Mutations in a nanobody designed against a pyrin domain-containing protein

The target was a pyrin domain-containing protein from Podarcis muralis: MEKTIADCLMSTLENLWEDELKRFKLKLNEFPLREGYDNIPLGTLEKADAVDLSHHLLSFYLEDYAVQVTAEVLRAINCRNEAQRLLVLTGKE

The starting nanobody, numbered sequentially along its chain, was: QVQLVESGGRLVQTGGSLRLSCAASGDVFRIDAMGWFRQAPGKEREFVAAIEVKGGSTYYADSVAGRFTISRDNAKNTVALQMNSLKPEDTAIYYCAALVDVRRGDFYLYWGQGTQVTVSS

In silico complex, binder last:
């Protein structure tokens, strides 16, 4: 089945353990971003499941940057294999 | 360790079709995904397509979507790239790649030697 970048983001986040997803959200809220982008408010992130979170990432950062931000945050919370897998499968390595 | 051997690269005319194949050997049960990248002279290597071992999900670069199809033979650990409607900009060395889970928390990306595809005129 052909998957989009949005599908890949969603499945990557769905495969995180509950504890890892919590750490991802906290790190994402404080993550330093490229000029012109804002951090997603913590109140928004706290309520989000993996599906909601994938949509927020795409909405705030657009496709290419959303993948980059996701991978960088995954690395920051010691989910390195998940970050590498995301970059390879989306062609952003 | 994983070894990858590509085959099928050759000269074809614009609008033609070509099928590349890649056979994996070695520690193949740890392969998470397989795919293809390409590198044209003077350019950076770029992603072409990938397929997940579990579930068979496929991913394509925008430049090849609708023209190329990646498929995998589960029994033989072989991945193929069917390339249709070829254009001169598809000319490149095509590399097979495998994403391998070699230990907890680490994936390694293994590469084949490459196979040349040339699309004329």
């Amino acid at each position: 089945m052909e998957k989009t970048i949005a599908d890949c983001l969603m499945s990557t986040l769905e495969n995180l353990w509950e504890d890892e997803l919590k750490r991802f959200k906290l790190k994402l809220n404080e993550f330093p971003l490229r000029e012109g982008y804002d951090n997603i408010p913590l109140g928004t992130l706290e309520k989000a499941d993996a599906v909601d979170l994938s949509h927020h990432l795409l909405s705030f950062y657009l496709e290419d940057y959303a993948v980059q931000v996701t991978a960088e945050v995954l690395r920051a919370i010691n989910c390195r294999n998940e970050a590498q897998r995301l970059l390879v499968l989306t062609g952003k390595e | 360790q994983v070894q990858l051997v590509e085959s099928g690269g050759r000269l074809v005319q614009t609008g033609g079709s070509l099928r590349l194949s890649c056979a994996a050997s070695g520690d193949v049960f740890r392969i998470d995904a397989m795919g293809w990248f390409r590198q044209a002279p003077g350019k950076e290597r770029e992603f072409v397509a990938a397929i997940e071992v579990k579930g068979g999900s496929t991913y394509y670069a925008d430049s090849v979507a609708g023209r190329f199809t990646i498929s995998r033979d589960n029994a033989k650990n072989t991945v193929a790239l069917q390339m249709n409607s070829l254009k001169p900009e598809d000319t490149a060395i095509y590399y097979c790649a495998a994403l391998v889970d070699v230990r907890r928390g680490d994936f390694y990306l293994y590469w084949g030697q490459g196979t040349q595809v040339t699309v004329s005129s």

All structures and binding effects described here were computed, and confirming them would take experiments.

The first mutant changed binder Val28 to Thr, Glu52 to Asp and Gly105 to Glu. Glu52, in CDR2, had formed a salt bridge with target Arg85 and rested against Leu89, while Gly105 grazed target Asn81 and Val28 made no lasting contact. The mutant was a better predicted binder and became the working design. Asp52 kept the salt bridge, and binder Ala50 and Leu99 gained contacts with target Leu89 and Gln84, respectively. The shorter acid may have let the surfaces settle closer, although its effect was not isolated.

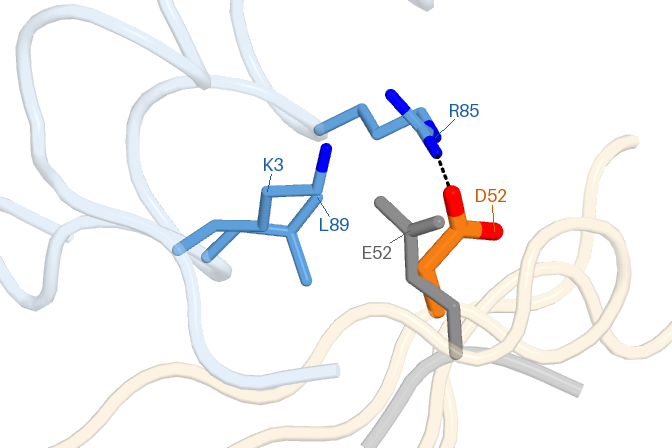
Glu52 to Asp, with the old side chain gray, the new one orange, and target Lys3, Arg85 and Leu89 blue. The close-ups each come from a single predicted structure, whose polar contacts are dashed; a bond that most other predictions lack is treated as absent in the text.

Next, Ile51 to Ala was combined with Tyr59 to Arg and Leu99 to Ile. Tyr59 had lain against target Lys3, Cys8 and Leu89, and Leu99 against target Gln84, Arg85 and Val88; Ile51 only brushed Leu89. The calculation strongly disfavored this set and gave no reliable binding arrangement. Replacing an aromatic ring with a positive charge beside target Lys3 may have contributed.

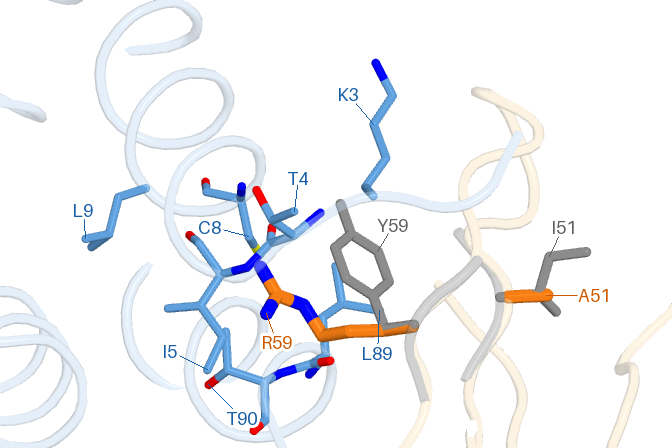
Tyr59 to Arg and Ile51 to Ala, overlaid on the earlier pose near target Lys3, Cys8 and Leu89.

Another mutant carried Thr58 to Trp, Leu99 to Trp and Val102 to Thr. Thr58 had hydrogen-bonded to the target backbone from Met1 to Lys3, Leu99 sat on the helix bearing target Arg85, and Val102 had no regular partner. A large predicted loss followed. The complex could not be modelled with confidence, perhaps because the tryptophans were too bulky for these sites.

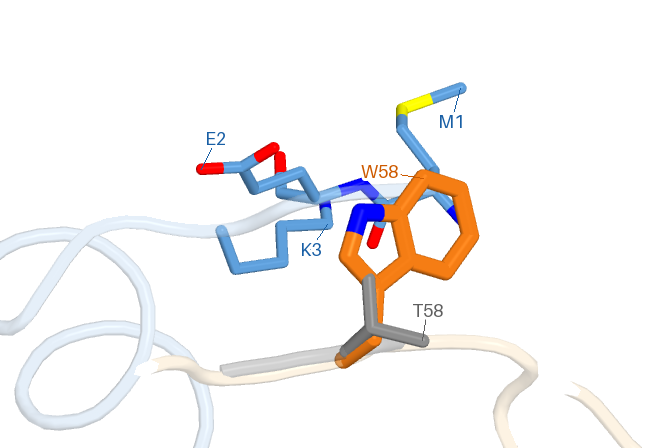
Thr58 to Trp, overlaid on the earlier pose beside target Met1, Glu2 and Lys3.

Tyr59 to Asn and Leu99 to Ile were then tested with Phe107 to Tyr, at a CDR3 position that contacted target Asn81 and Arg85. This was a much poorer predicted binder, with no dependable placement on the target. Loss of the Tyr59 ring or altered branching at position 99 could have disturbed the packing.

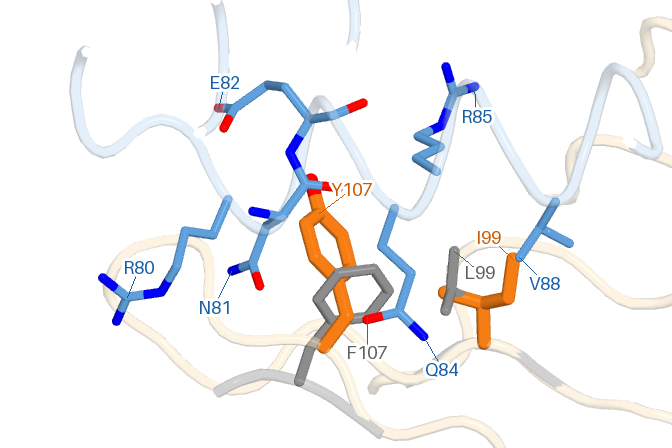
Phe107 to Tyr and Leu99 to Ile, overlaid on the earlier pose near target Asn81, Arg85 and Val88.

The next set comprised Thr58 to Arg, Leu99 to Asp and Leu109 to Trp. All three original residues touched the target, Leu109 at Val88 and Glu93. The mutations were expected to hurt considerably, and no convincing complex emerged. Burying a charged aspartate against target Val88 was one plausible cost.

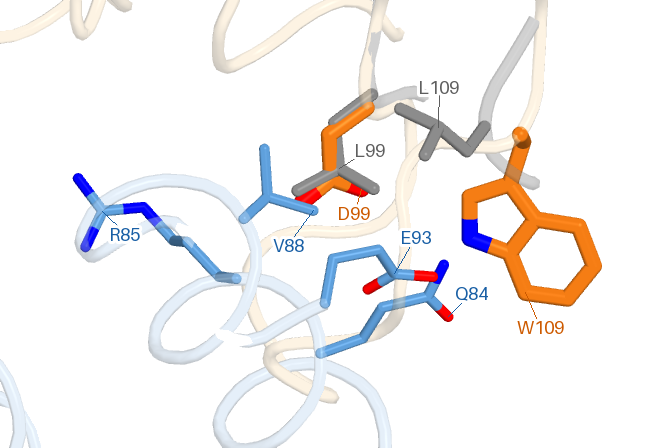
Leu109 to Trp and Leu99 to Asp, overlaid on the earlier pose near target Arg85, Val88 and Glu93.

Asp52 to Glu, Thr58 to Ala and Phe107 to Leu altered residues that met target Arg85, the N-terminus and Asn81, respectively. The result was a poorer predicted binder. Ala58 kept the backbone-to-backbone hydrogen bonds but, lacking a hydroxyl, lost the side-chain bonds to target Met1 and Glu2. Leu107 preserved the phenylalanine's contacts, while those gained earlier by binder Ala50 and Leu99 disappeared. Either set of losses might account for the decline.

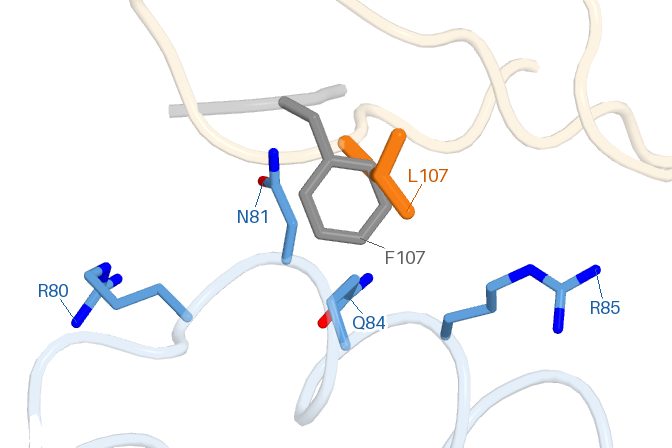
Phe107 to Leu beside target Arg80, Asn81, Gln84 and Arg85.

Within CDR3, Arg104 to Gly was paired with Phe107 to Asn. Arg104 had no persistent contact, whereas Phe107 leaned on target Asn81 and Arg85. The calculation favored the pair, and both entered the working design. Asn107 retained a backbone hydrogen bond to target Asn81 and added one through its side chain, while binder Asp52 reached target Leu89 and binder Tyr59 reached target Thr4. An amide probably suited this polar patch, though removing a positive charge from a loop facing target arginines may also have helped.

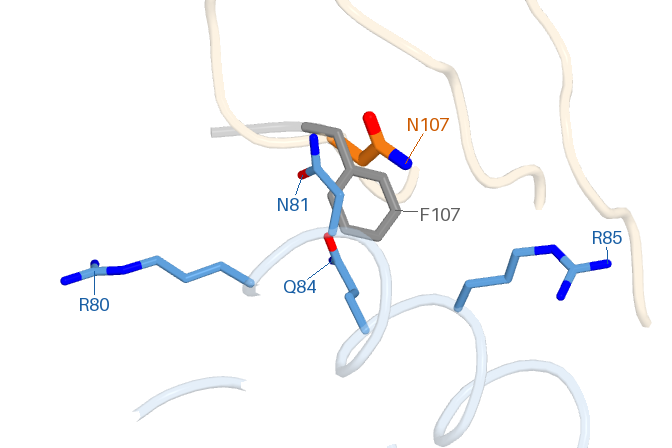
Phe107 to Asn beside target Arg80, Asn81, Gln84 and Arg85.

In CDR2, Ile51 to Asp, Thr58 to Asn and Tyr59 to Leu were made together. Ile51 scarcely met the target, but the other two held its N-terminal segment. The combination was predicted to be very harmful and left the binding geometry uncertain. Leucine may have been too small to span the surface covered by tyrosine, and a charge at position 51 may have unsettled the nanobody itself.

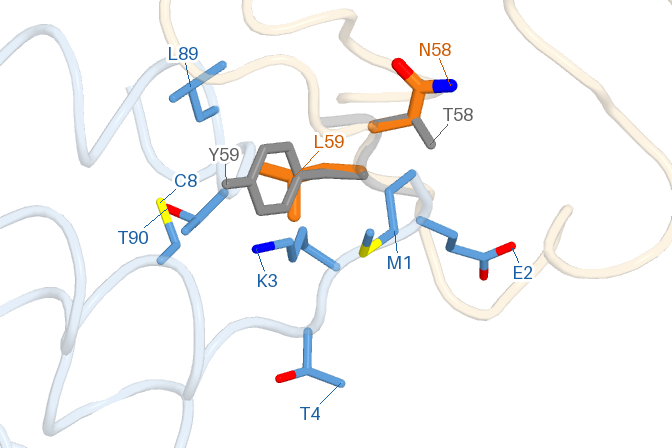
Tyr59 to Leu and Thr58 to Asn, overlaid on the earlier pose near target Met1, Lys3, Cys8 and Leu89.

Val53 to Trp, Asp101 to Phe and Tyr108 to Glu involved residues with little contact, only Tyr108 skimming target Gln84. This mutant was a much better predicted binder and became the working design. Phe101 lay against target Asn81, to which the binder's Glu105 backbone now hydrogen-bonded, while Trp53 and Glu108 found no stable partner. Some contacts were lost, including the hydrogen bond from binder Gly56 to target Met1. The added packing around Asn81 offered a likely explanation, but no single mutation could be credited.

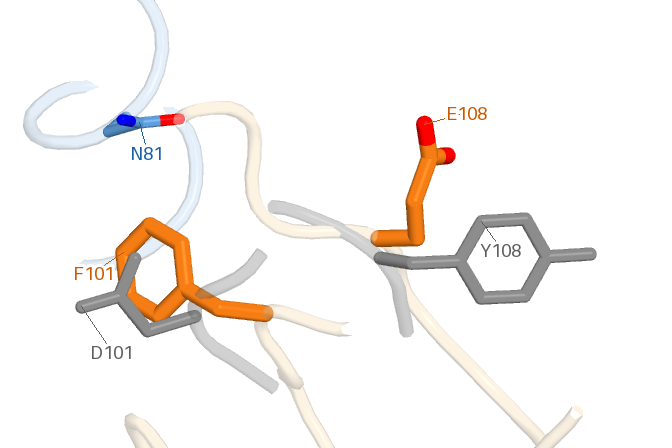
Tyr108 to Glu and Asp101 to Phe, with target Asn81.

The following mutant contained Asp52 to Glu, Ser57 to Ala and Leu99 to Asn. Asp52 had paired with target Arg85, Ser57 had touched target Lys3, and Leu99 had covered target Gln84, Arg85 and Val88. The predicted loss was large, and no trustworthy complex was obtained. A polar amide may have been a poor substitute for leucine's nonpolar packing.

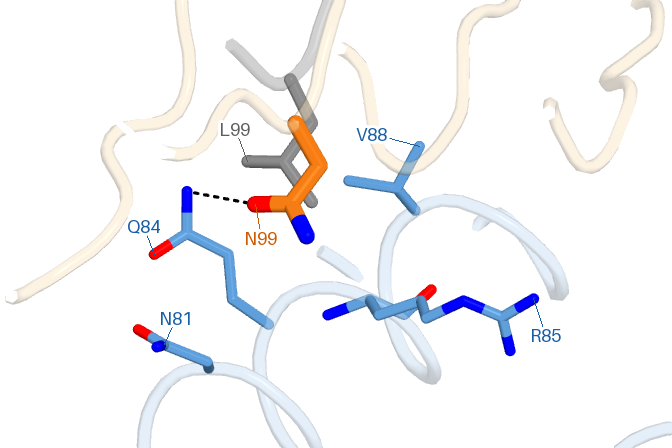
Leu99 to Asn among target Asn81, Gln84, Arg85 and Val88.

Leu99 to Asp was revisited alongside Glu105 to Leu and Asn107 to Tyr. In the working design, Asn107 hydrogen-bonded to target Arg80 and Asn81, and the Glu105 backbone to Asn81. The set was strongly disfavored by the calculation. Its contacts could not be assigned, but it had given up both a nonpolar side chain and a compact hydrogen-bonding one, and either might have mattered.

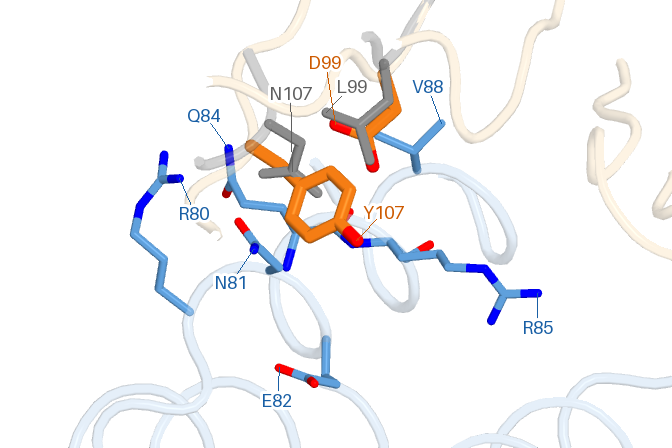
Asn107 to Tyr and Leu99 to Asp, overlaid on the earlier pose near target Arg80, Asn81 and Val88.

Asp32 to Gln and Leu109 to Tyr came next. Asp32, in CDR1, had formed another salt bridge with target Arg85, and Leu109 had adjoined target Glu93. Together they were expected to hurt badly, and the model did not settle on a binding mode. Neutralizing a partner of Arg85 was a reasonable suspect, although the larger ring at position 109 could not be excluded.

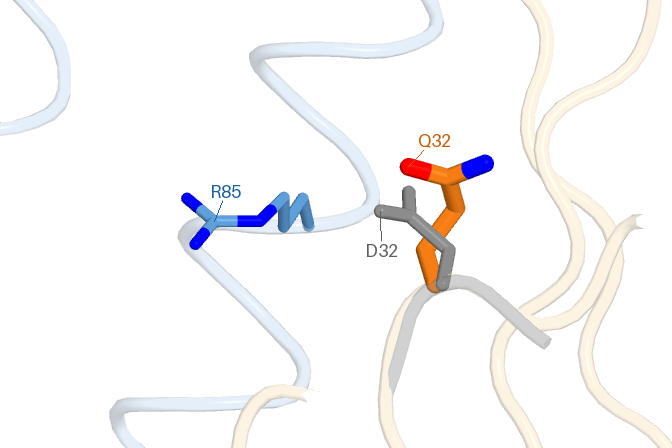
Asp32 to Gln, overlaid on the earlier pose beside target Arg85.

Thr28 to Asn, outside the interface, accompanied two reversions, Asp52 to Glu at target Arg85 and Asn107 to Phe at target Arg80 and Asn81. These were predicted to be harmful. Glu52 maintained the salt bridge, but Phe107 lost the hydrogen bonds to Arg80 and rested on Asn81 and Arg85. This supported, without isolating, a preference for asparagine at position 107.

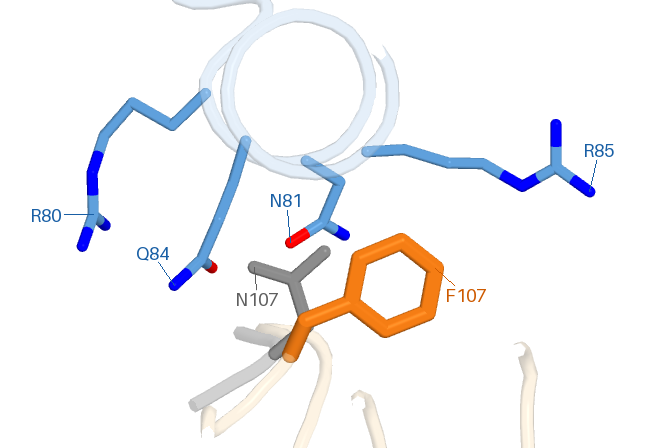
Asn107 to Phe beside target Arg80, Asn81, Gln84 and Arg85.

Asp32 to Glu and Asp52 to Glu lengthened both partners of target Arg85, while Ala50 to Ser added a hydroxyl next to target Leu89. The set was predicted to be roughly neutral and was not adopted. Both salt bridges persisted, Ser50 hydrogen-bonded to the target Leu89 backbone, and binder Thr58 lost its bond to target Glu2. Arg85 apparently accepted either acid length, unless the serine offset a cost.

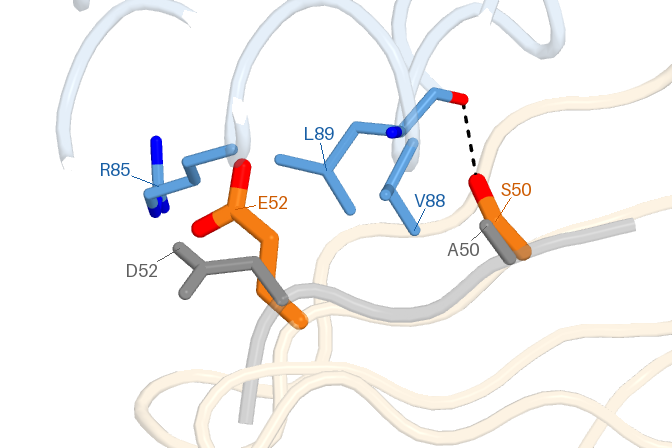
Asp52 to Glu and Ala50 to Ser near target Arg85, Val88 and Leu89.

Asp32 to Gly was then coupled with Ser57 to Leu, changing neighbors of target Arg85 and Lys3, respectively. The mutant was a far poorer predicted binder and could not be placed reliably. Glycine could form no salt bridge, and leucine may have crowded the target's N-terminus.

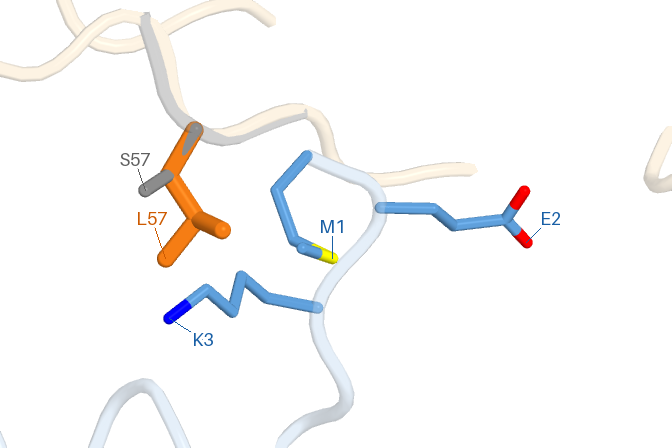
Ser57 to Leu, overlaid on the earlier pose beside target Met1, Glu2 and Lys3.

Asp32 to Tyr, Asp52 to Glu and Ser57 to Glu again altered the residues facing target Arg85 and Lys3. A large predicted loss resulted, with no well-defined interface. An acid near Lys3 might have seemed complementary, but any benefit was presumably outweighed by the missing charge at position 32 or the added bulk at 57.

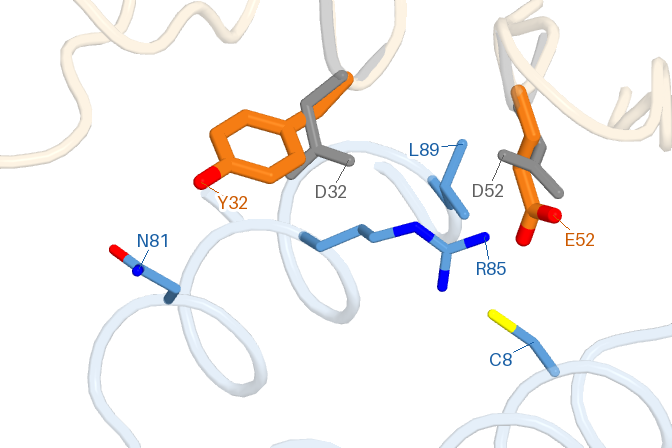
Asp32 to Tyr and Asp52 to Glu, overlaid on the earlier pose near target Arg85 and Leu89.

Ser57 to Thr and Glu105 to Gln modified residues that contacted target Lys3 and Asn81, respectively. The calculation disfavored them heavily. Both contacts survived, although binder Ala33, Thr58 and Tyr59 lost interactions with target Leu89, Glu2 and Thr4, in that order. Branching at position 57 or the lost negative charge may have mattered, but the contacts did not explain so large an effect.

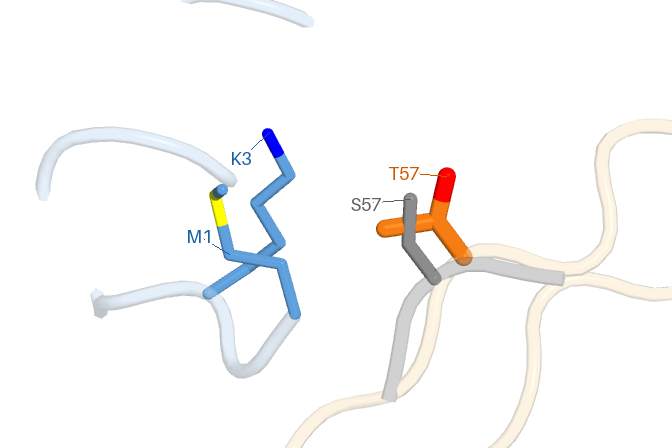
Ser57 to Thr beside target Met1 and Lys3.

The best design overall, a far better predicted binder than the starting nanobody, carried Val28 to Thr, Glu52 to Asp, Val53 to Trp, Asp101 to Phe, Arg104 to Gly, Gly105 to Glu, Phe107 to Asn and Tyr108 to Glu. Its sequence was: QVQLVESGGRLVQTGGSLRLSCAASGDTFRIDAMGWFRQAPGKEREFVAAIDWKGGSTYYADSVAGRFTISRDNAKNTVALQMNSLKPEDTAIYYCAALVFVRGEDNELYWGQGTQVTVSS

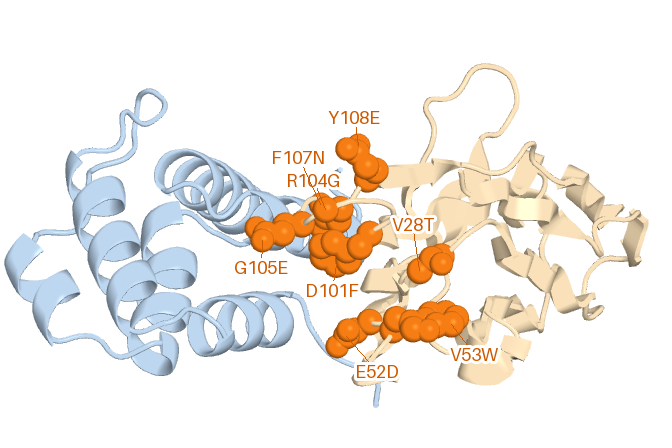
The final complex, with the target pale blue, the binder pale orange and side chains that differ from the start as orange spheres.

Taken together, the predictions favored a binder that engaged both the target helix from Arg80 to Thr90 and the target's N-terminal segment. Along the helix, they preferred acids at binder positions 32 and 52 to pair with target Arg85, and leucine at 99 against target Gln84, Arg85 and Val88. Around target Arg80 and Asn81, they favored designs with a hydrogen-bonding asparagine at binder position 107 and a phenylalanine at 101. At the N-terminal segment, the preferred binder residues were a small Ser57, Thr58 with its backbone and hydroxyl hydrogen bonds, and Tyr59, whose ring spanned target Lys3 and Leu89.

The calculations argued against removing the acid at binder position 32, replacing Ser57, Thr58, Tyr59 or Leu99, neutralizing Glu105, or placing a large aromatic residue at 109. Because every mutant carried several mutations, these preferences were inferred from recurring patterns. The predicted gains came from sets that preserved the central packing and salt bridges while adjusting the residues around them.